The target is a bacterial DUF4351 domain-containing protein.

Target sequence: MEIVTSWMEKGIEQGKQSEALSLIKRLLPRKIGAFTPELQQRIEQLQLTQLEDLAEALLNFSEIADLEAWLQQISVE

Starting nanobody, numbered sequentially rather than by an antibody scheme: EVQLLESGGGEVQPGGSLRLSCAASGFLIRLNNMSWYRQAPGKQREWVSTITKSGRLKYAESVKGRFTISRDNAKNTLYLQMSSLRAEDTAVYYCATIAPDPSDGSGIRLLYWGQGTLVTVKP

All structures and binding changes here come from a computational model assessing predicted interfaces, not from measurements.

Round 1 is Leu111Thr. In the binder's CDR3 loop, Leu111 rests against the target's Phe61, Asp66 and Ala69, and its backbone hydrogen-bonds to the target's Asn60. Is the Leu111Thr variant going to bind the target worse?

Prediction: Yes, far worse than the starting design, which stays in place. The variant cannot be placed reliably on the target. Threonine is shorter and more polar than leucine, so it probably fails to cover the nonpolar patch around the target's Phe61.

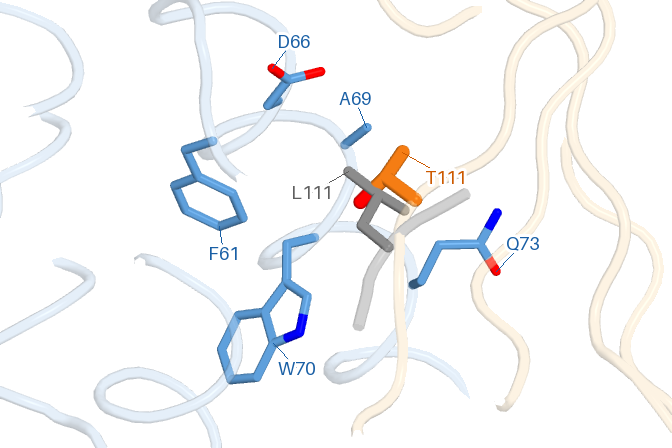
Leu111Thr, with the old side chain in gray, the new one in orange, and the target's Phe61, Asp66, Ala69, Trp70 and Gln73 in blue. The close-ups each come from a single predicted structure, whose polar contacts are dashed; the text counts only contacts that most of the models share.

Round 2 tries Ile98Leu, at a CDR3 residue lying against the target's Trp70 and Gln73. Would Ile98Leu make the binder hold the target any differently from the best design so far?

Prediction: Yes, more weakly, so isoleucine stays. Leucine touches the same two residues, and the binder's Ser35 gains a hydrogen bond to the target's Gln73, but the binder's Leu110 loses contact with the target's Ala57. Moving the side chain's branch point may shift how the loop sits.

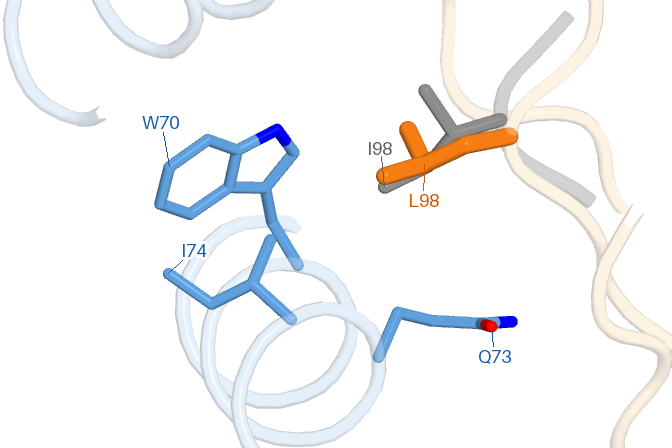
Ile98Leu beside the target's Trp70, Gln73 and Ile74.

Round 3 makes Ser35Leu in CDR1, where serine only grazes the target's Gln73. What is your best estimate: does Ser35Leu strengthen, weaken or preserve binding?

Prediction: It weakens binding greatly, by this estimate, and is dropped. No dependable model of the complex emerges. A light contact need not mean spare room, and leucine may be too bulky here.

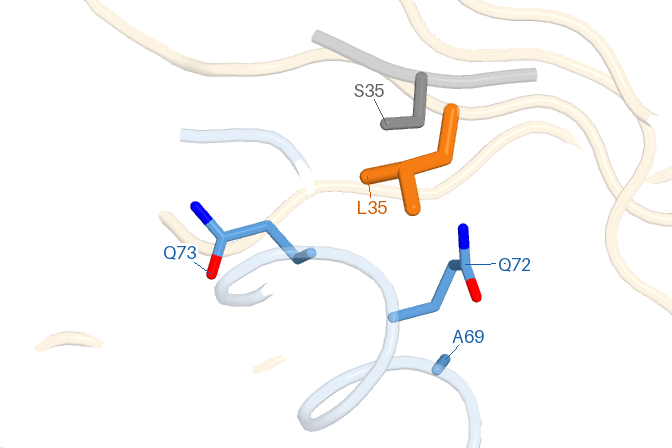
Ser35Leu with the target's Ala69, Gln72 and Gln73.

Round 4 concerns Leu110 in CDR3, which nestles against the target's Ala57 and Asn60. If Leu110Lys is introduced, what happens to binding?

Prediction: Binding decreases sharply, and leucine is retained. The variant's position on the target is uncertain. A flexible, charged lysine is probably a poor substitute for a compact hydrocarbon against the methyl group of the target's Ala57.

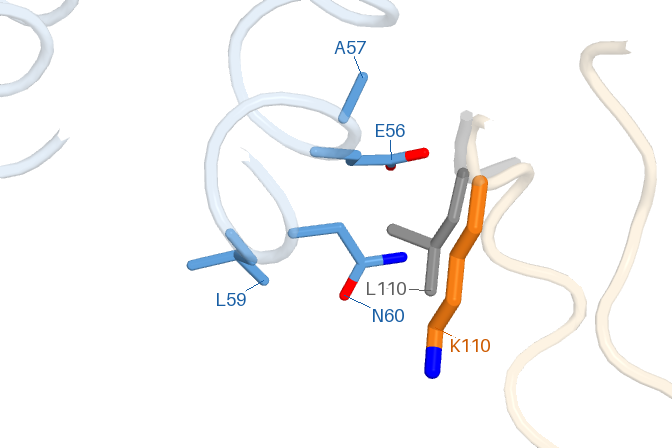
Leu110Lys near the target's Glu56, Ala57, Leu59 and Asn60.

Round 5 brings Thr97Leu, at a CDR3 residue in marginal contact with the target's Gln73. Is binding worse or better with Thr97Leu?

Prediction: Much worse, so threonine remains. There is no trustworthy bound structure to inspect, and the faint original contact explains little. Threonine's small size or its hydroxyl may help support the base of the loop.

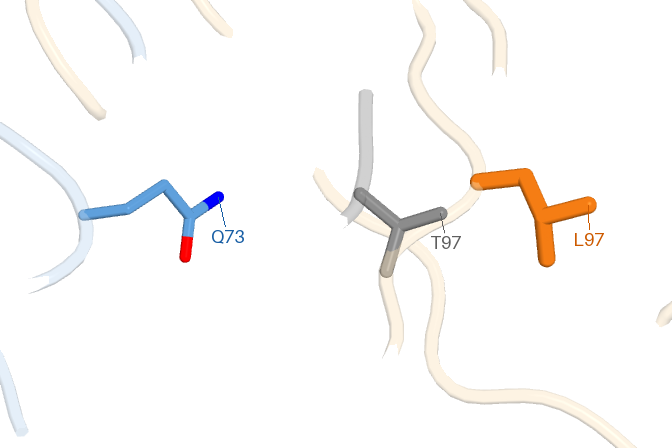
Thr97Leu and the target's Gln73.

Round 6 tests Ile108Ser in CDR3, where isoleucine leans on the target's Glu56. Would this variant bind more weakly than the best design so far, or more strongly?

Prediction: More weakly, most likely, and it is set aside. Serine hardly reaches the target's Glu56. Even a charged glutamate has a hydrocarbon stem, which isoleucine's shape may fit particularly well.

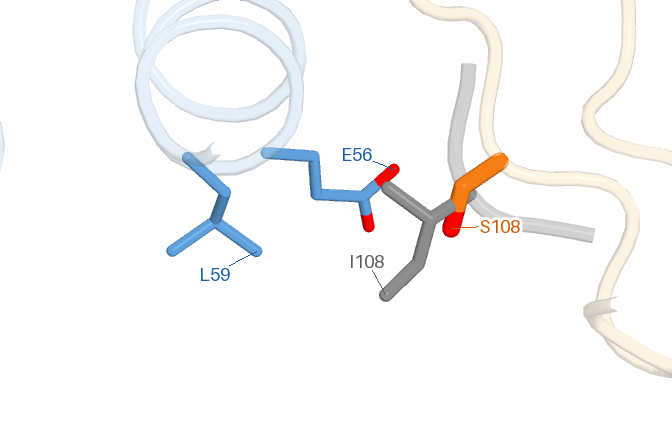
Ile108Ser alongside the target's Glu56 and Leu59.

Round 7 is Leu110Arg, replacing the binder's leucine that meets the target's Ala57 and Asn60. Is the Leu110Arg variant going to bind the target worse?

Prediction: Yes, far worse, and it is not kept. No convincing binding arrangement is found. Arginine offers hydrogen bonds, but like lysine it is long and charged, and it presumably sacrifices leucine's close nonpolar fit.

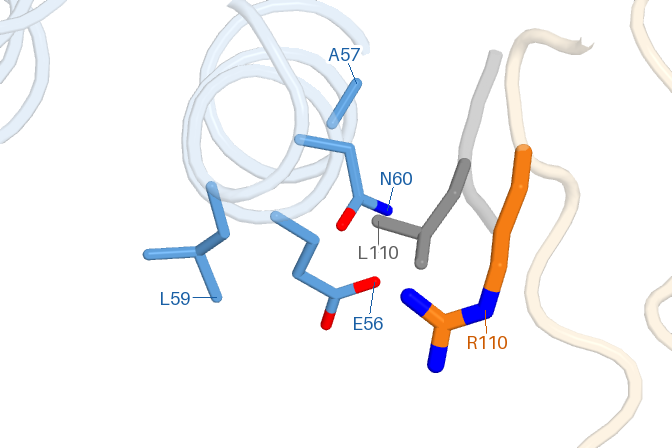
Leu110Arg with the target's Glu56, Ala57, Leu59 and Asn60.

Round 8 makes Thr52Ile in CDR2, where threonine just brushes the target's Val76. Would Thr52Ile leave binding any different from that of the best design so far?

Prediction: Yes, stronger, and this variant becomes the best design so far. Ile52 now packs against the target's Val76. Isoleucine keeps threonine's branching near the backbone but replaces the hydroxyl with an ethyl group, which likely makes a better partner for the nonpolar valine.

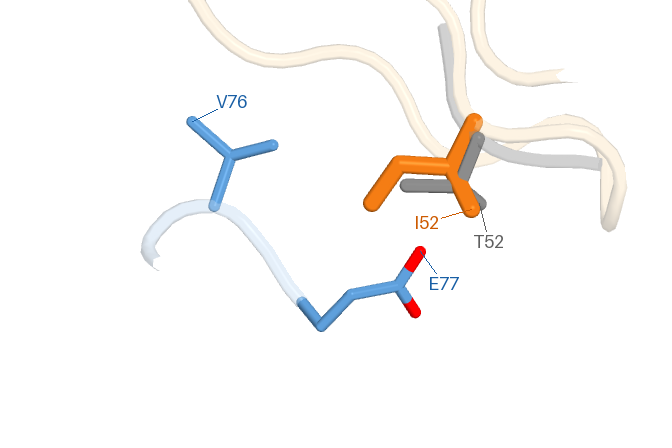
Thr52Ile beside the target's Val76 and Glu77.

Round 9 adds Thr97Ile to the design carrying Ile52. The binder's Thr97 makes only glancing contact with the target's Gln73. Would you estimate that Thr97Ile strengthens, weakens or preserves binding?

Prediction: It weakens binding severely, by this estimate, and is discarded. The complex cannot be modelled with confidence. Since leucine also fares badly here, the site seems to need threonine's size or polarity. The same substitution can evidently have opposite effects in different surroundings.

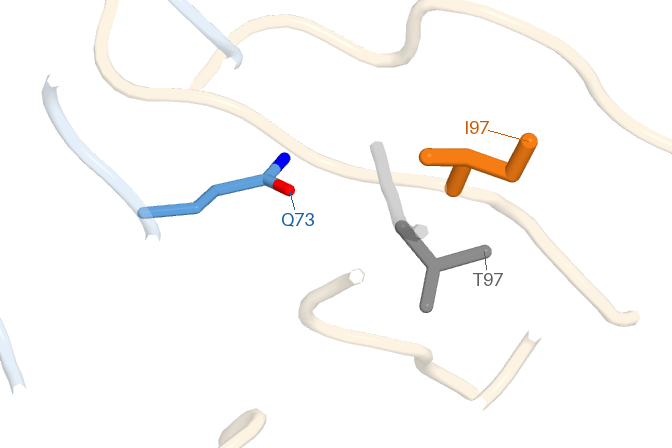
Thr97Ile next to the target's Gln73.

Round 10 turns to Tyr112, a CDR3 residue with no consistent contact with the target. Suppose Tyr112Ala is introduced: what happens to binding?

Prediction: Binding falls steeply, so tyrosine stays. The variant has no well-defined placement, and direct contacts do not explain the loss. The ring may brace the binder's own loop, positioning its neighbors Leu111 and Trp113.

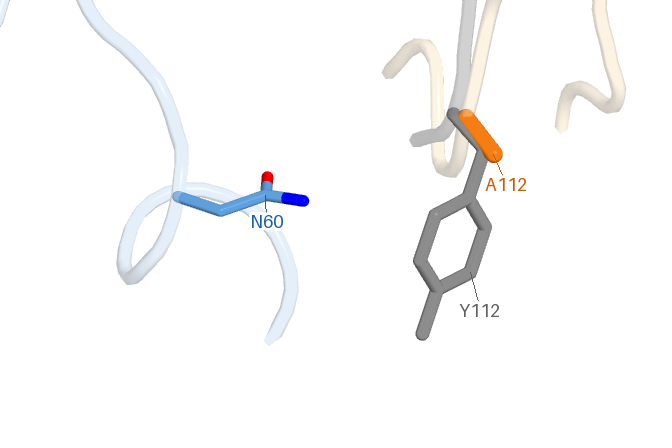
Tyr112Ala, laid onto the earlier design's pose, with the target's Asn60.

Round 11 tries Ile52Arg, at the CDR2 isoleucine resting on the target's Val76. Is binding worse or better with Ile52Arg?

Prediction: Far worse, and Ile52 is carried forward. How the variant would sit is unresolved. With isoleucine ahead of both threonine and arginine, the target's Val76 appears to prefer a compact, nonpolar neighbor.

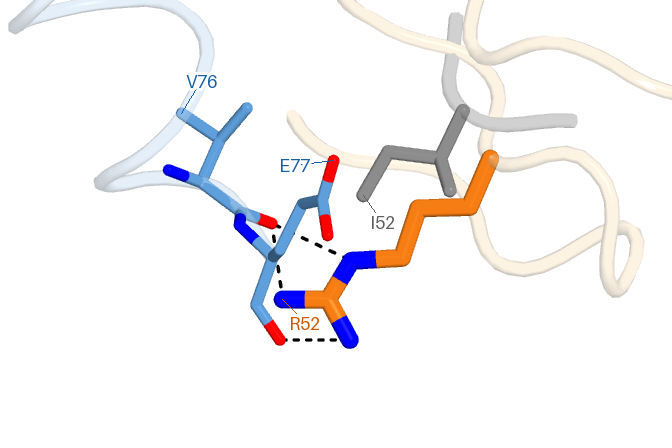
Ile52Arg near the target's Val76 and Glu77.

Round 12 makes Leu110Gln, where the binder's leucine contacts the target's Ala57 and Asn60. Would the Leu110Gln variant bind more weakly than the best design so far, or more strongly?

Prediction: Much more weakly, most likely, so it is dropped. No reliable complex results. Glutamine is uncharged, which suggests that charge alone does not account for the losses with lysine and arginine.

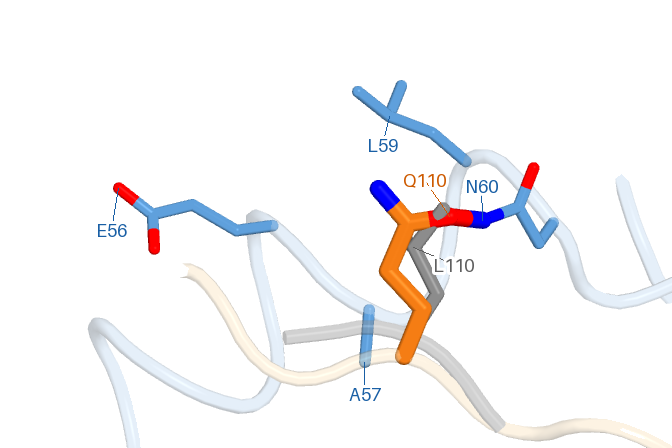
Leu110Gln alongside the target's Glu56, Ala57, Leu59 and Asn60.

Round 13 is Ile108Leu, at the binder's isoleucine lying along the target's Glu56. Is this variant going to bind the target worse?

Prediction: Yes, worse, and isoleucine is retained. Leucine still rests on the target's Glu56, so the contacts offer no clear explanation. Both serine and leucine lack isoleucine's branch near the backbone, which may refine the fit or stiffen the loop.

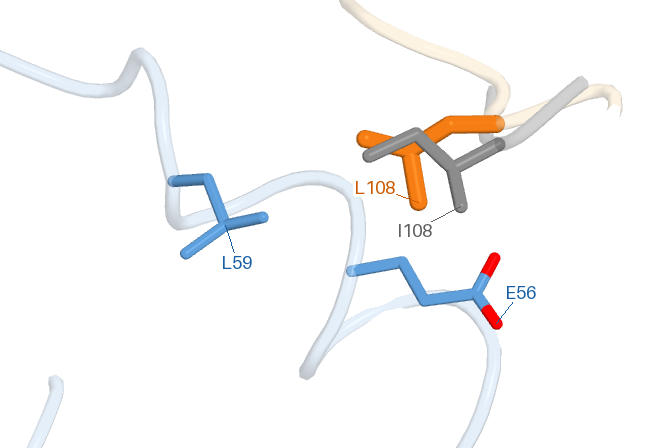
Ile108Leu with the target's Glu56 and Leu59.

Round 14 tests Leu110Tyr, putting an aromatic ring where the binder's leucine touches the target's Ala57 and Asn60. Would the Leu110Tyr variant bind any differently from the best design so far?

Prediction: Yes, far more weakly, so leucine remains. Tyrosine keeps the contact with the target's Asn60 but loses the one with Ala57. Its large, flat ring probably cannot settle where leucine's forked tip does.

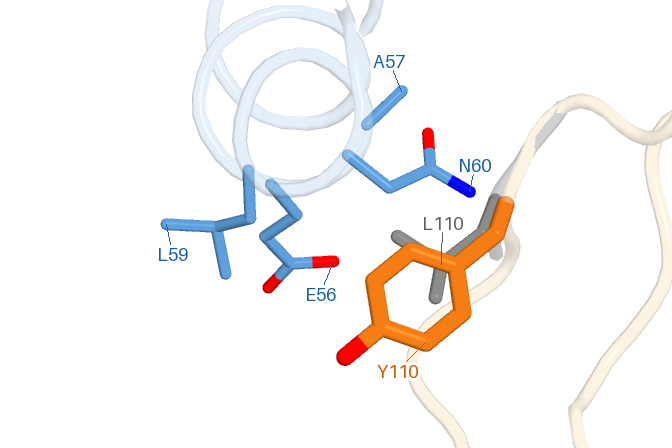
Leu110Tyr beside the target's Glu56, Ala57, Leu59 and Asn60.

Round 15 brings Ile98Met, at the binder's isoleucine set against the target's Trp70 and Gln73. By your best estimate, does Ile98Met strengthen, weaken or preserve binding?

Prediction: It weakens binding greatly, by this estimate, and is not adopted. The bound arrangement becomes uncertain. Methionine is nonpolar but unbranched and flexible, so the surface by the target's Trp70 seems to demand a particular shape as well as hydrophobicity.

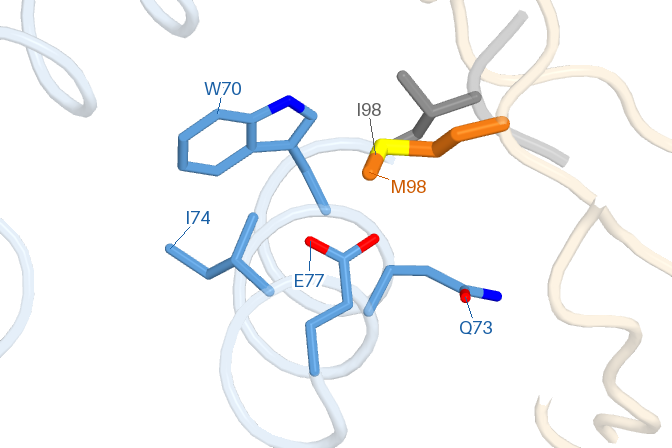
Ile98Met with the target's Trp70, Gln73, Ile74 and Glu77.

Round 16 returns to the binder's Leu110, the partner of the target's Ala57 and Asn60. What happens to binding if Leu110Asn is introduced?

Prediction: Binding decreases sharply, and the mutation is rejected. The variant cannot be positioned convincingly. Asparagine roughly resembles leucine in size and branching but ends in a polar amide, which suggests that nonpolar character matters here alongside shape.

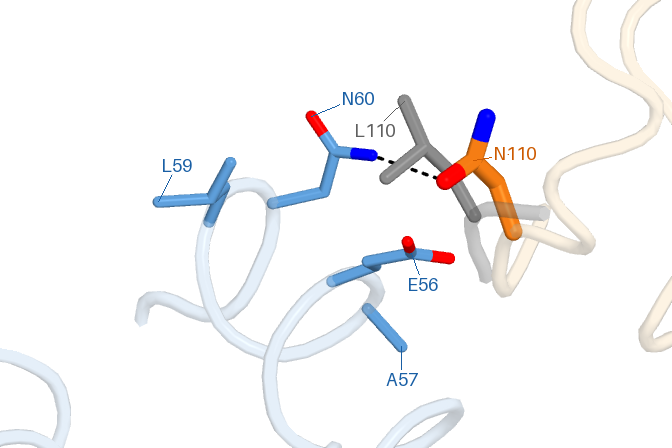
Leu110Asn near the target's Glu56, Ala57, Leu59 and Asn60.

Round 17 tries Ile98Trp, enlarging the binder's side chain that meets the target's Trp70 and Gln73. Is binding worse or better with Ile98Trp?

Prediction: Much worse, so isoleucine stays. There is no dependable complex from which to read new contacts. The double ring probably crowds the site, and together with leucine and methionine it points to a space closely matched to isoleucine.

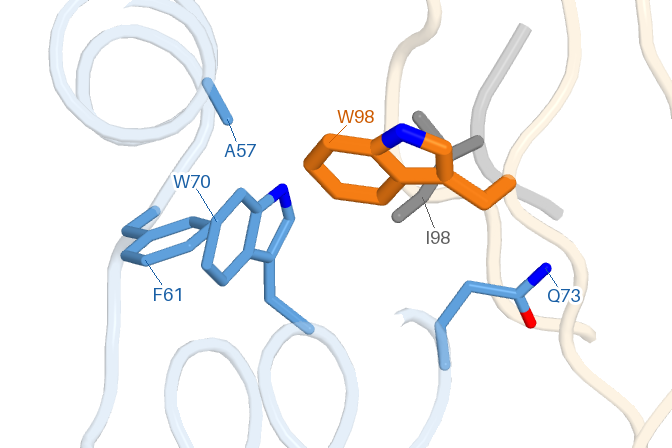
Ile98Trp alongside the target's Ala57, Phe61, Trp70 and Gln73.

Round 18 makes Ser54Gly in CDR2, where serine has no lasting contact with the target. Would the Ser54Gly variant bind more weakly than the best design so far, or more strongly?

Prediction: More strongly, most likely, and the mutation is kept. Glycine makes no regular contact with the target either, so contacts at this position do not explain the gain. Its greater backbone freedom may let CDR2 turn more comfortably.

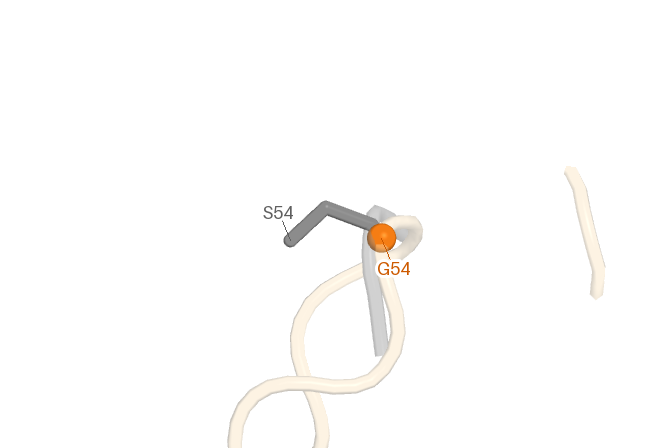
Ser54Gly, with no target residue near enough to be drawn.

The best design overall is Thr52Ile+Ser54Gly: EVQLLESGGGEVQPGGSLRLSCAASGFLIRLNNMSWYRQAPGKQREWVSTIIKGGRLKYAESVKGRFTISRDNAKNTLYLQMSSLRAEDTAVYYCATIAPDPSDGSGIRLLYWGQGTLVTVKP

It is predicted to bind better than the starting design, with moderate confidence in the modelled interface.

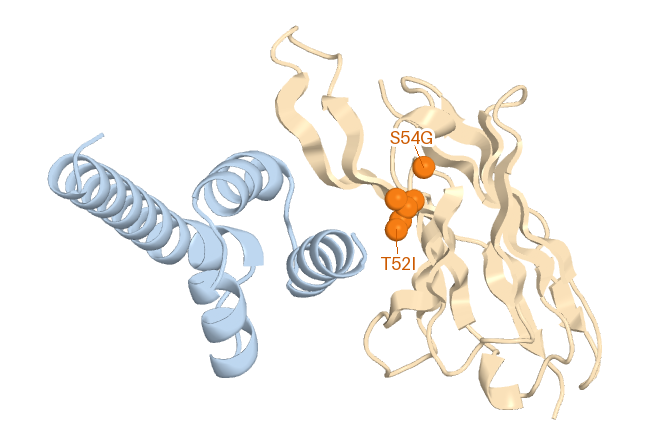
The whole final complex, with the target in pale blue, the binder in pale orange and the Thr52Ile+Ser54Gly changes as orange spheres.

On this largely helical site, the predictions favor a binder with closely fitted aliphatic side chains in CDR3. Ile98 lies against the target's Trp70 and Gln73, and Ile108 against its Glu56. The binder's Leu110 covers the target's Ala57 and Asn60, while Leu111 meets the target's Phe61 and Asp66 and makes a backbone hydrogen bond to its Asn60.

Aromatic framework residues and small polar ones complete the modelled interface. The binder's Tyr37 and Trp113 both rest on the target's Ala69, hydrogen-bonding to its backbone and to the target's Asp66, respectively. The binder's Trp47 touches the target's Gln72 and Val76, and the binder's Thr50 shares that valine. In CDR1, Asn33 and Ser35 hydrogen-bond to the target's Glu77 and Gln73, respectively. Of these binder residues only Ser35 is varied, so the best choices for the others remain open.

In CDR2, the predictions favor glycine at 54 and a compact nonpolar side chain at 52, although the contact between Ile52 and the target's Val76 is not among the final model's clear contacts. They also favor keeping the binder's small, polar Ser35 and Thr97 and its aromatic Tyr112. They argue against arginine at binder position 52, charged, polar or bulky residues at 110, smaller polar residues at 108 and 111, and even a swap as mild as isoleucine to leucine at 98 or 108.